# Nanobody mutations against a COQ10 START domain protein

The target is the Coenzyme Q-binding protein COQ10 START domain-containing protein from a BD1-7 clade bacterium.

Target sequence: MPLHYIEERTIDAPAETVFDVIADFPNYAEWNPWIERVEGKPEPGADLVVDSVMGNRRPKFRHRMLTADRPYVFHWCDLGWFTLFAKGERKRTIEPVTDIQCVYRVELNVTGSGSGLASLFFGKFMKNGLNGEASGLKTRAEQLHKQA

Starting nanobody, numbered sequentially along the chain: QVQLQESGGGLVQAGGSLRLSCAASGRTDSTYPMGWFRQAPGKEREFVATIYWTGTVTYYTDSVKGRFTISRDNAKNTVYLQMNSLKPDDTAVYYCAAKTTYGYPFYDSGGYNYWGQGTQVTVSS

Predicted structure:
């Protein structure tokens, strides 16, 4: 059974500012509670390495950029052998409301025959991570906008 | 391809209430922001309300704030517009629409590519 986690925020910053925080791969630790940095380029087709935070562990996970349509969509998926059992995709959508406000959505979809086990062992971690990430992005983008 | 069908319109006395429904069918692989627009005879279509993906972010035109509430049930692919304290000026055909284009603000009909057929709301004095 596929799993779907979603977070939605109003962000008092331009959509471009929000997108550029997401694309600023080396500086994820400044706002993101479960990713320290992303290695690679924010370009469709690029292979990425996501340096994750899991308690006191710092595992690295391979991902692939699918879409980077500035400022509206930023989309990547998991790579690796475990995707035969549970494959995650994370899609971020940014809709401008005004020149200085947008609505942000992040979705994590987990599919495959092992997605139920992934939910059992990692579901709370994924839900809490997405929630903290969405709040951190909002805070960071709004801070940058106020300082401009 | 998404199809939208409104229901719940009718004739009601001023001060009364109606609840409009908008059922989405077809390819619903993505959840869209959804909006209600209305058009009175001889007037341009105007924005009423928009609800975003999860239902936590909503926007309303000023003339309906405090009287109308937009909500959604994503399990049923249905959006609702609860209309309270209705006034004769609320008389219009009400349209449900799906916002599919990212570059338009929520109140701009140009960002909505799927539209229902409309349901008539008539408020008598």
């Amino acid at each position: 059974m596929p799993l779907h986690y979603i977070e939605e925020r109003t962000i008092d910053a331009p959509a471009e500012t929000v997108f550029d925080v997401i694309a600023d791969f080396p500086n994820y630790a400044e706002w993101n509670p479960w990713i320290e940095r992303v290695e690679g380029k924010p370009e469709p087709g690029a292979d990425l390495v996501v340096d994750s935070v899991m308690g006191n562990r710092r595992p690295k996970f391979r991902h692939r950029m699918l879409t980077a349509d500035r400022p509206y969509v930023f989309h990547w998926c998991d790579l690796g052998w475990f995707t035969l059992f549970a494959k995650g995709e994370r899609k971020r959508t940014i809709e401008p409301v005004t020149d200085i406000q947008c609505v942000y959505r992040v979705e994590l979809n987990v599919t495959g025959s092992g997605s139920g086990l992934a939910s059992l062992f990692f579901g709370k971690f994924m839900k809490n991570g997405l929630n903290g990430e969405a709040s951190g992005l909002k805070t960071r983008a709004e801070q940058l906008h106020k300082q401009a | 391809q998404v199809q939208l069908q409104e229901s719940g319109g009718g004739l009601v006395q001023a001060g009364g209430s109606l609840r409009l429904s908008c059922a989405a069918s077809g390819r619903t692989d993505s959840t869209y922001p959804m909006g209600w627009f209305r058009q009175a005879p001889g007037k341009e279509r105007e924005f009423v309300a928009t609800i975003y993906w999860t239902g936590t972010v909503t926007y309303y035109t000023d003339s309906v704030k405090g009287r109308f509430t937009i909500s959604r049930d994503n399990a049923k692919n249905t959006v609702y517009l609860q209309m309270n304290s209705l006034k004769p000026d609320d008389t219009a055909v009400y349209y449900c629409a799906a916002k599919t284009t990212y570059g338009y603000p929520f109140y701009d009909s140009g960002g909505y590519n799927y539209w229902g057929q409309g349901t008539q709301v008539t408020v008598s004095s």

However plausible they seem, all structures and binding effects here are computed predictions, and none has been measured.

## The CDR loops and the target's strands

Trial 1. How does the binder fare with V to I at position 57 and Y to F at position 102?

Prediction: The pair ranks higher than the starting design and becomes the parent. In CDR2, V57 packs against target E8 and V103, with a backbone hydrogen bond to E8. I57 instead lies against E8 and R9, without that bond. In CDR3, F102 retains the tyrosine's contacts with target V73, T93 and E95 and trades Y72 for K91. A ring without a hydroxyl may suit this partly nonpolar patch, though either mutation could account for the gain.

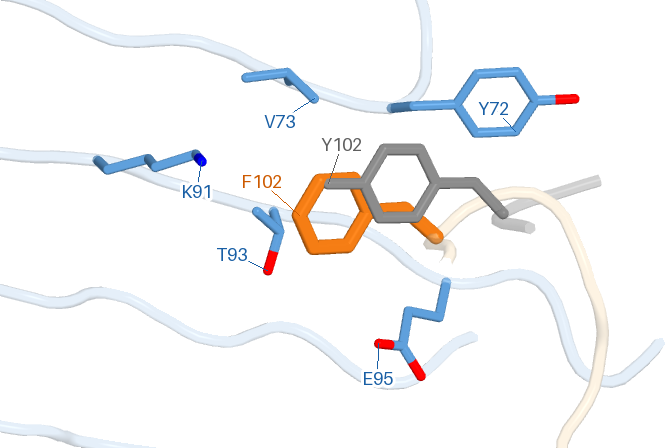
Y to F at position 102, with the old side chain gray, the new one orange and target Y72, V73, K91, T93 and E95 blue. Dashes in these pictures mark polar contacts in a single prediction; only those that persist from model to model count as bonds in the text.

Trial 2. What follows from T to E at position 31 and Y to F at position 59?

Prediction: The variant ranks far lower, and the parent stays. No reliable binding pose emerges, so any explanation rests on the parent's contacts. There, T31 of CDR1 sits against target H4 and I6 and hydrogen-bonds to R105 through both backbone and side chain. Glutamate might seem a natural partner for arginine, but it may be too long here. F59 keeps the CDR2 ring that meets target V103, although its effect cannot be separated.

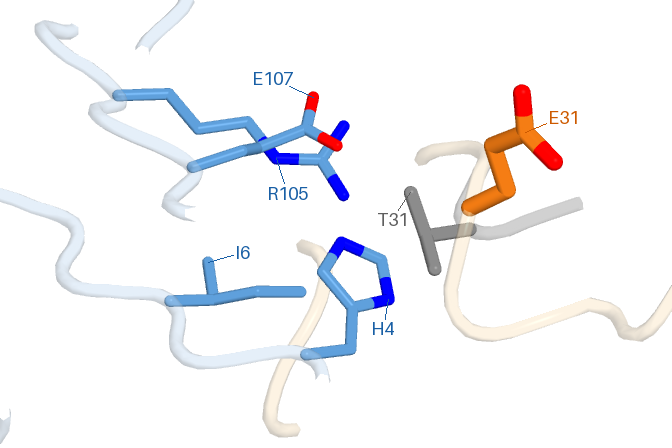
T to E at position 31, overlaid on the parent's pose near target H4, I6, R105 and E107.

Trial 3. What happens with G to V at position 55, T to P at 56, Y to D at 59 and G to E at 103?

Prediction: This set is predicted to be very harmful and yields no dependable pose. In the parent, G55 and T56 only graze target E8, while binder G103 brushes target Y72 and P96. Valine and proline restrict the backbone and could distort the CDR2 turn. Aspartate also removes the ring resting on target V103, and the new negative charges may suit this acidic face poorly.

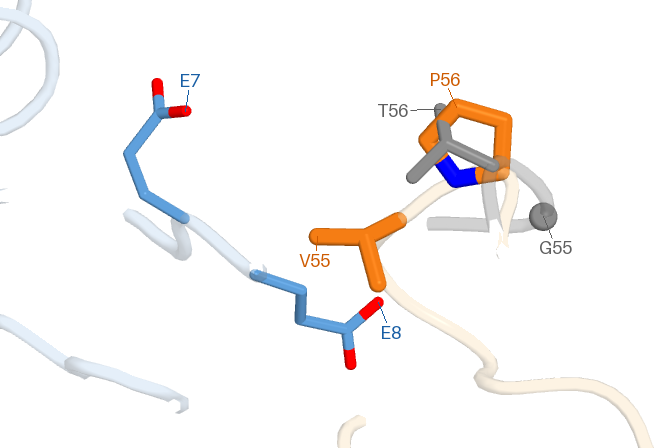
G to V at position 55 and T to P at 56, overlaid on the parent's pose beside target E7 and E8.

Trial 4. Where do W to Y at position 53 and Y to I at position 104 leave the design?

Prediction: It falls far below the parent, with its placement on the target uncertain. W53 of CDR2 rests on target I6 and hydrogen-bonds to E8 through its backbone, both of which a tyrosine could plausibly do. Y104 of CDR3 only skims target P96. These contacts do not explain the loss.

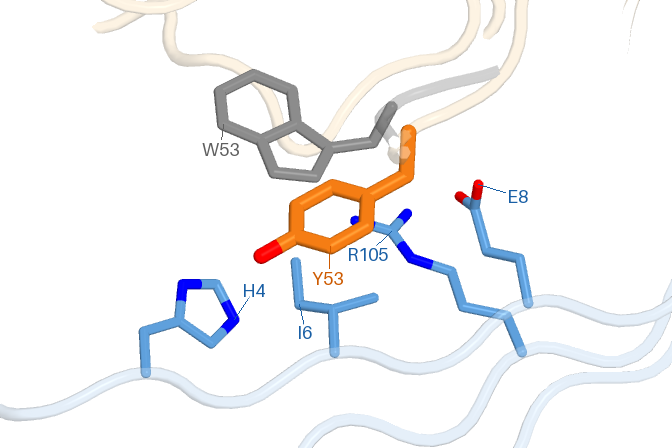
W to Y at position 53, overlaid on the parent's pose with target H4, I6, E8 and R105.

Trial 5. What is the effect of T to N at position 31, F to T at 102, G to E at 111 and Y to N at 112?

Prediction: A large drop in rank results, and no pose is convincing. Threonine probably cannot cover the surface that F102 spans across target V73, K91, T93 and E95, and asparagine may not reproduce the fit of T31 against target R105. Binder positions 111 and 112 make no lasting target contact in the parent, though they could shape CDR3.

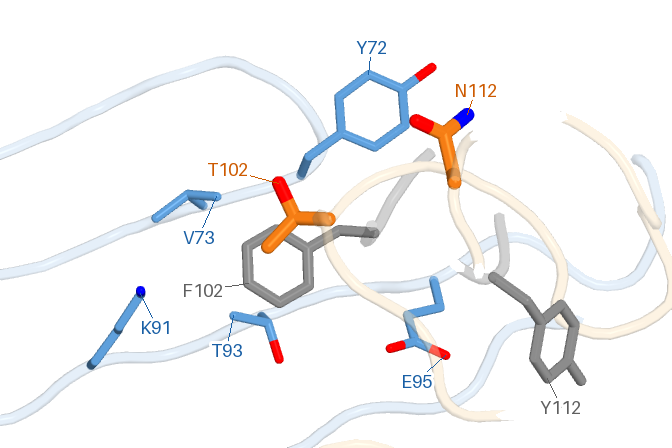
F to T at position 102 and Y to N at 112, overlaid on the parent's pose with target Y72, V73, K91, T93 and E95.

## CDR2 and CDR3, from target E8 to V97

Trial 6. How does W to Y at position 53 perform alongside T to S at position 54?

Prediction: The combination ranks far lower and has no trustworthy pose. In the parent, T54 packs against target E8 and hydrogen-bonds to it through backbone and side chain. Serine keeps the hydroxyl but lacks the methyl group that may hold it in position. The smaller ring at 53 could also contribute.

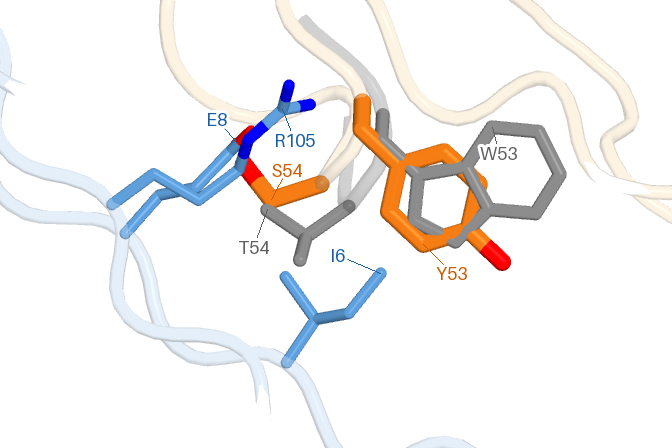
W to Y at position 53 and T to S at 54, beside target I6, E8 and R105.

Trial 7. What comes of W to Y at position 53, I to V at 57, G to I at 103 and F to H at 106?

Prediction: Together they are predicted to be helpful, and all four pass into the new parent. Y53 preserves the tryptophan's contact with target I6 and its backbone bond to E8, so tyrosine is acceptable here despite trials 4 and 6. V57 keeps target E8 and R9 and regains V103. Binder I103 packs against target Y72, which glycine only brushed, while H106 merely grazes target E95 and V97, giving up the phenylalanine's packing on V97.

Elsewhere, T56 gains a hydrogen bond to the backbone of target E8, Y59 gains one to target Q101, and F102 exchanges target K91 for Y72. Better nonpolar coverage of Y72 and a reseated CDR2 may explain the gain, but no mutation is tested alone.

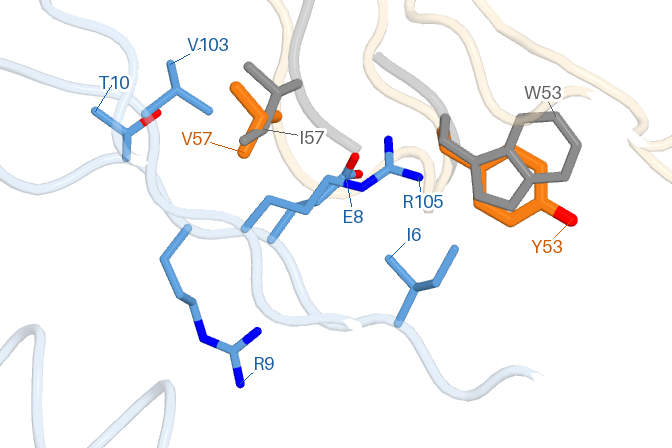
I to V at position 57 and W to Y at 53, with target I6, E8, R9, T10, V103 and R105.

Trial 8. How do Y to V at position 52, Y to F at 53, I to L at 103 and Y to F at 107 affect the design?

Prediction: They rank far below the new parent, and the pose becomes unreliable. Y52 of CDR2 hydrogen-bonds to target E95 and packs against E95 and V103, while Y107 of CDR3 bonds to the backbone of target V97. Neither replacement side chain can make such a bond, which is a likely cost. The subtler changes facing target I6 and Y72 cannot be judged separately.

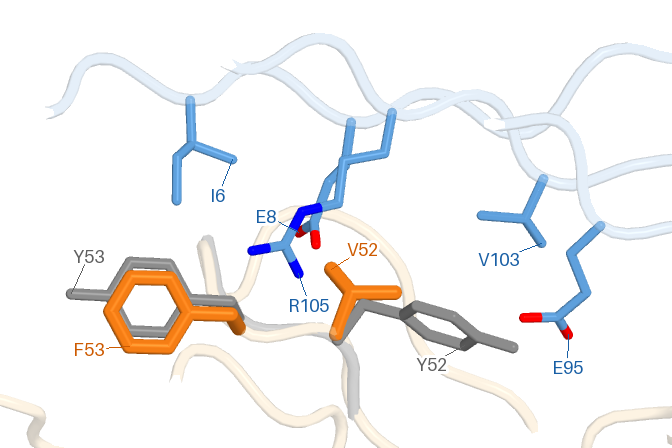
Y to V at position 52 and Y to F at 53, overlaid on the parent's pose with target I6, E8, E95, V103 and R105.

## CDR1 and the aromatic contacts of CDR2 and CDR3

Trial 9. What happens with T to S at position 31, Y to W at 53, F to Y at 102 and P to V at 105?

Prediction: These mutations are predicted to do considerable harm, leaving no credible pose. W53 and Y102 both make target contacts in the starting design, so neither is inherently incompatible. Serine may weaken the packing of position 31 on target I6. Binder P105 lies only loosely against target E95, P96 and V97, but its rigidity could help shape CDR3.

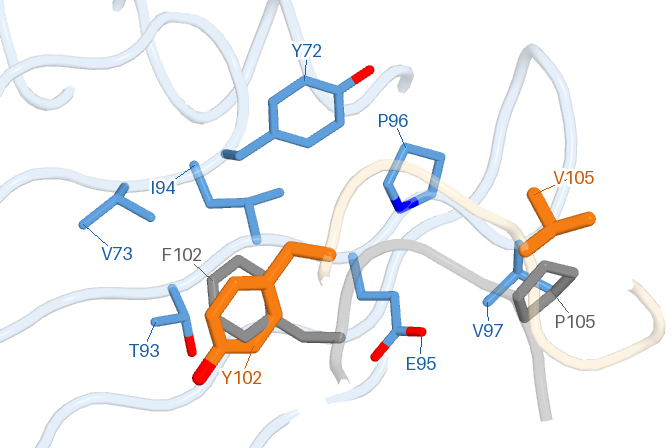
F to Y at position 102 and P to V at 105, near target Y72, V73, T93, E95, P96 and V97.

Trial 10. Where does the binder rank with T to V at position 31, Y to F at 52, T to R at 54 and F to M at 102?

Prediction: It ranks far lower, without a well-defined pose. The first three mutations remove hydroxyls that bond to target R105, E95 and E8, respectively. Arginine could pair with E8 but may be too bulky for the threonine's place. Methionine stays nonpolar, yet lacks the flat ring that covers target Y72, V73 and T93.

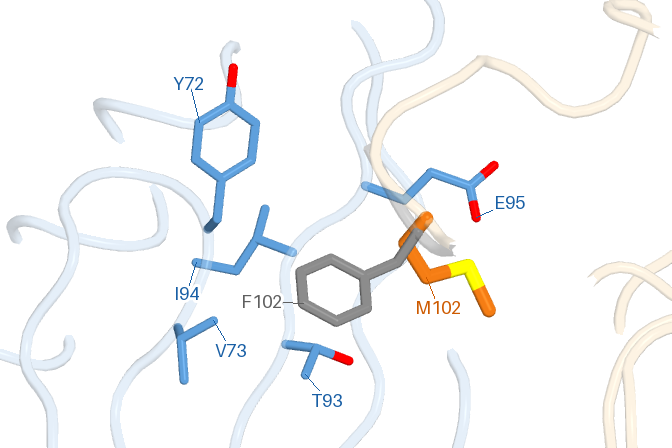
F to M at position 102, overlaid on the parent's pose beside target Y72, V73, T93, I94 and E95.

Trial 11. What results from T to N at position 31, T to S at 54, V to T at 57 and F to T at 102?

Prediction: The parent remains far ahead, and the variant cannot be placed with confidence. Each mutation reduces nonpolar surface where the parent packs: position 31 on target I6, 54 on I6 and E8, 57 on E8, R9 and V103, and 102 on Y72, V73 and T93. These losses may add up.

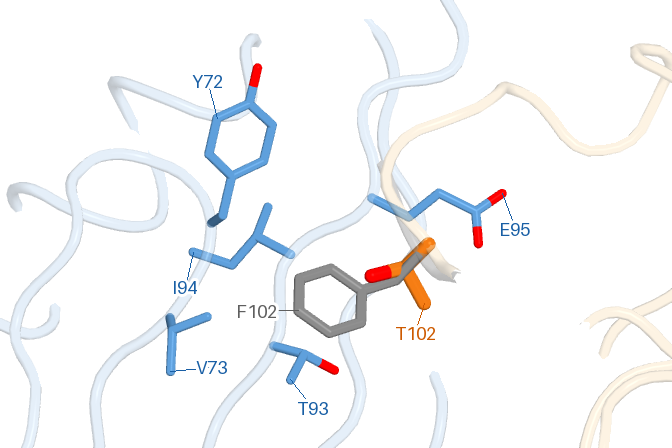
F to T at position 102, overlaid on the parent's pose with target Y72, V73, T93, I94 and E95.

## The loop contacts around target V103, P96 and I6

Trial 12. How does the design respond to V to K at position 57 and P to W at position 105?

Prediction: Its rank drops sharply, and no pose is dependable. Lysine would replace a compact, nonpolar contact with a long, charged chain near target R9, which could offset any attraction to E8. Tryptophan may crowd the target's E95 to V97 stretch or alter the bend of CDR3.

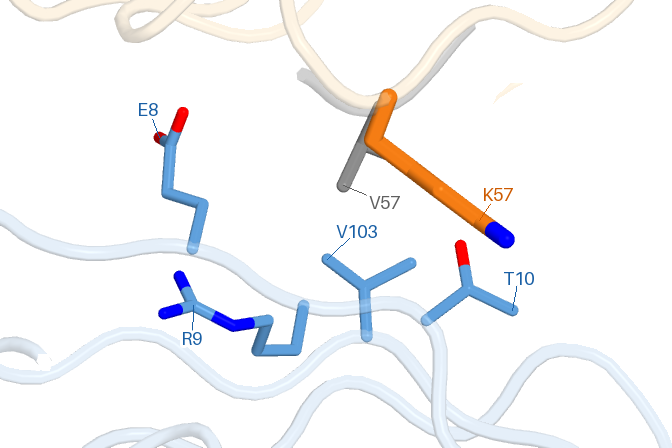
V to K at position 57, overlaid on the parent's pose near target E8, R9, T10 and V103.

Trial 13. What about T to W at position 31, Y to H at 52, Y to W at 59 and P to H at 105?

Prediction: Substantial harm is predicted, and the binding pose is unresolved. The parent's Y59 hydrogen-bonds to target T10 and Q101 while resting on V103, a geometry tryptophan is unlikely to match. Histidine at 52 may fall short of target E95, W31 may crowd target R105, and H105 removes the proline's constraint on the loop.

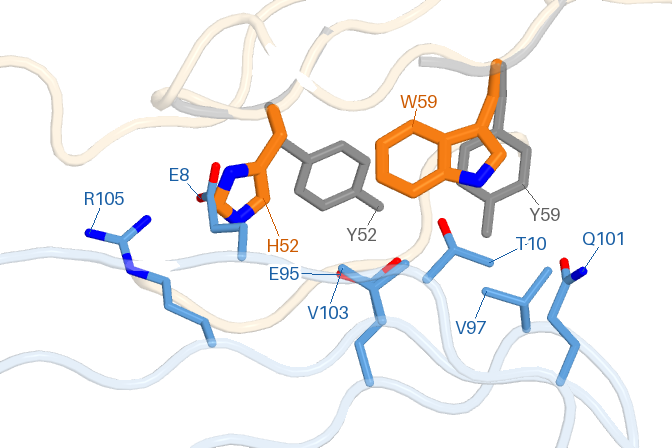
Y to W at position 59 and Y to H at 52, overlaid on the parent's pose with target T10, E95, Q101 and V103.

Trial 14. How do Y to F at position 53 and F to G at position 102 compare with the parent?

Prediction: They rank much lower and give no reliable pose. Phenylalanine could in principle keep the contact with target I6 and the backbone bond to E8. Glycine removes the entire side chain covering target Y72, V73 and T93, making it the likelier cause, though this is not isolated.

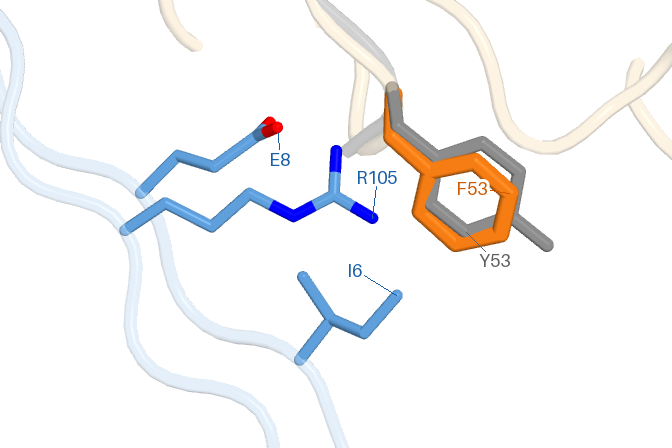
Y to F at position 53, overlaid on the parent's pose beside target I6, E8 and R105.

Trial 15. What follows from T to N at position 31 and N to L at position 113?

Prediction: The pair is predicted to be strongly harmful, and the binder shifts on the target. T31 packs on target I6 and hydrogen-bonds to R105, whereas N31 holds no steady contact. Position 113 in CDR3 has none before or after. Loss of the CDR1 anchor is the simplest inference, although an indirect effect of leucine remains possible.

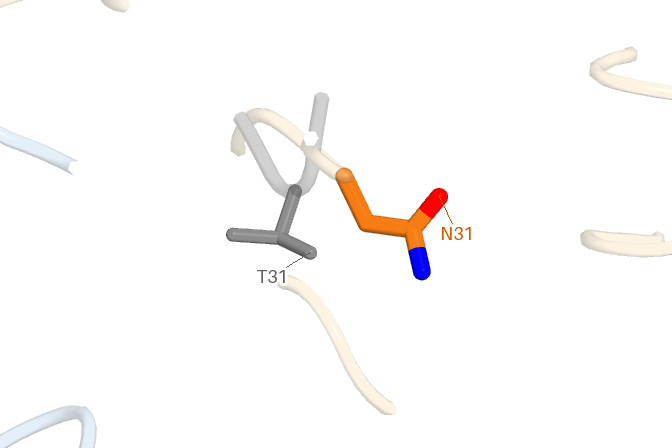
T to N at position 31, with the old binder overlaid on the new pose and no target residue near enough to draw.

## What the target wants from a binder

The design from trial 7 is the best overall, ranking far higher than the start with a confidently predicted interface. It carries W to Y at position 53, Y to F at 102, G to I at 103 and F to H at 106, while position 57 is back to valine.

Final sequence: QVQLQESGGGLVQAGGSLRLSCAASGRTDSTYPMGWFRQAPGKEREFVATIYYTGTVTYYTDSVKGRFTISRDNAKNTVYLQMNSLKPDDTAVYYCAAKTTFIYPHYDSGGYNYWGQGTQVTVSS

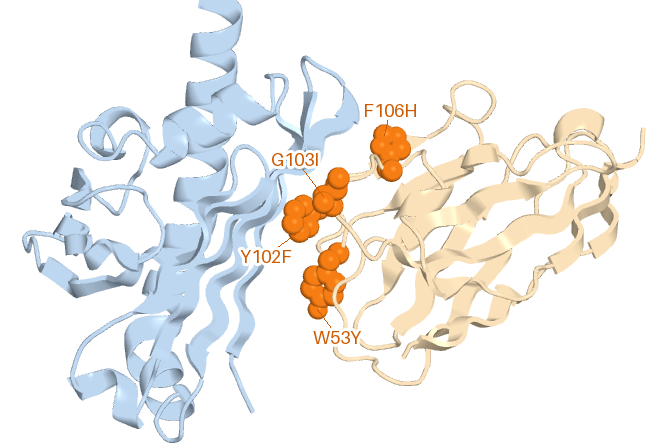
The final complex, with the target pale blue, the binder pale orange and side chains that differ from the start as orange spheres.

The predictions favor compact hydroxyl-bearing residues along the target's strands: binder T31 at target I6 and R105, and T54 and T56 at E8. They favor an aromatic residue at 53 against target I6 and a branched, nonpolar one at 57 beside E8 and R9. Binder Y52 and Y59 combine packing on target V103 with hydrogen bonds, the former to E95 and the latter to T10 and Q101. In CDR3, the preferred arrangement has K99 in a salt bridge with target E95, F102 over Y72, V73 and T93, I103 against Y72, and Y107 bonded to the backbone of V97.

The predictions disfavor variants that replace binder T31 or P105, remove bonding hydroxyls, lose the ring at 102 or put charges at packed positions. Because every trial combines mutations, these preferences are inferences, and position 53 shows that the same substitution can fare very differently depending on what accompanies it.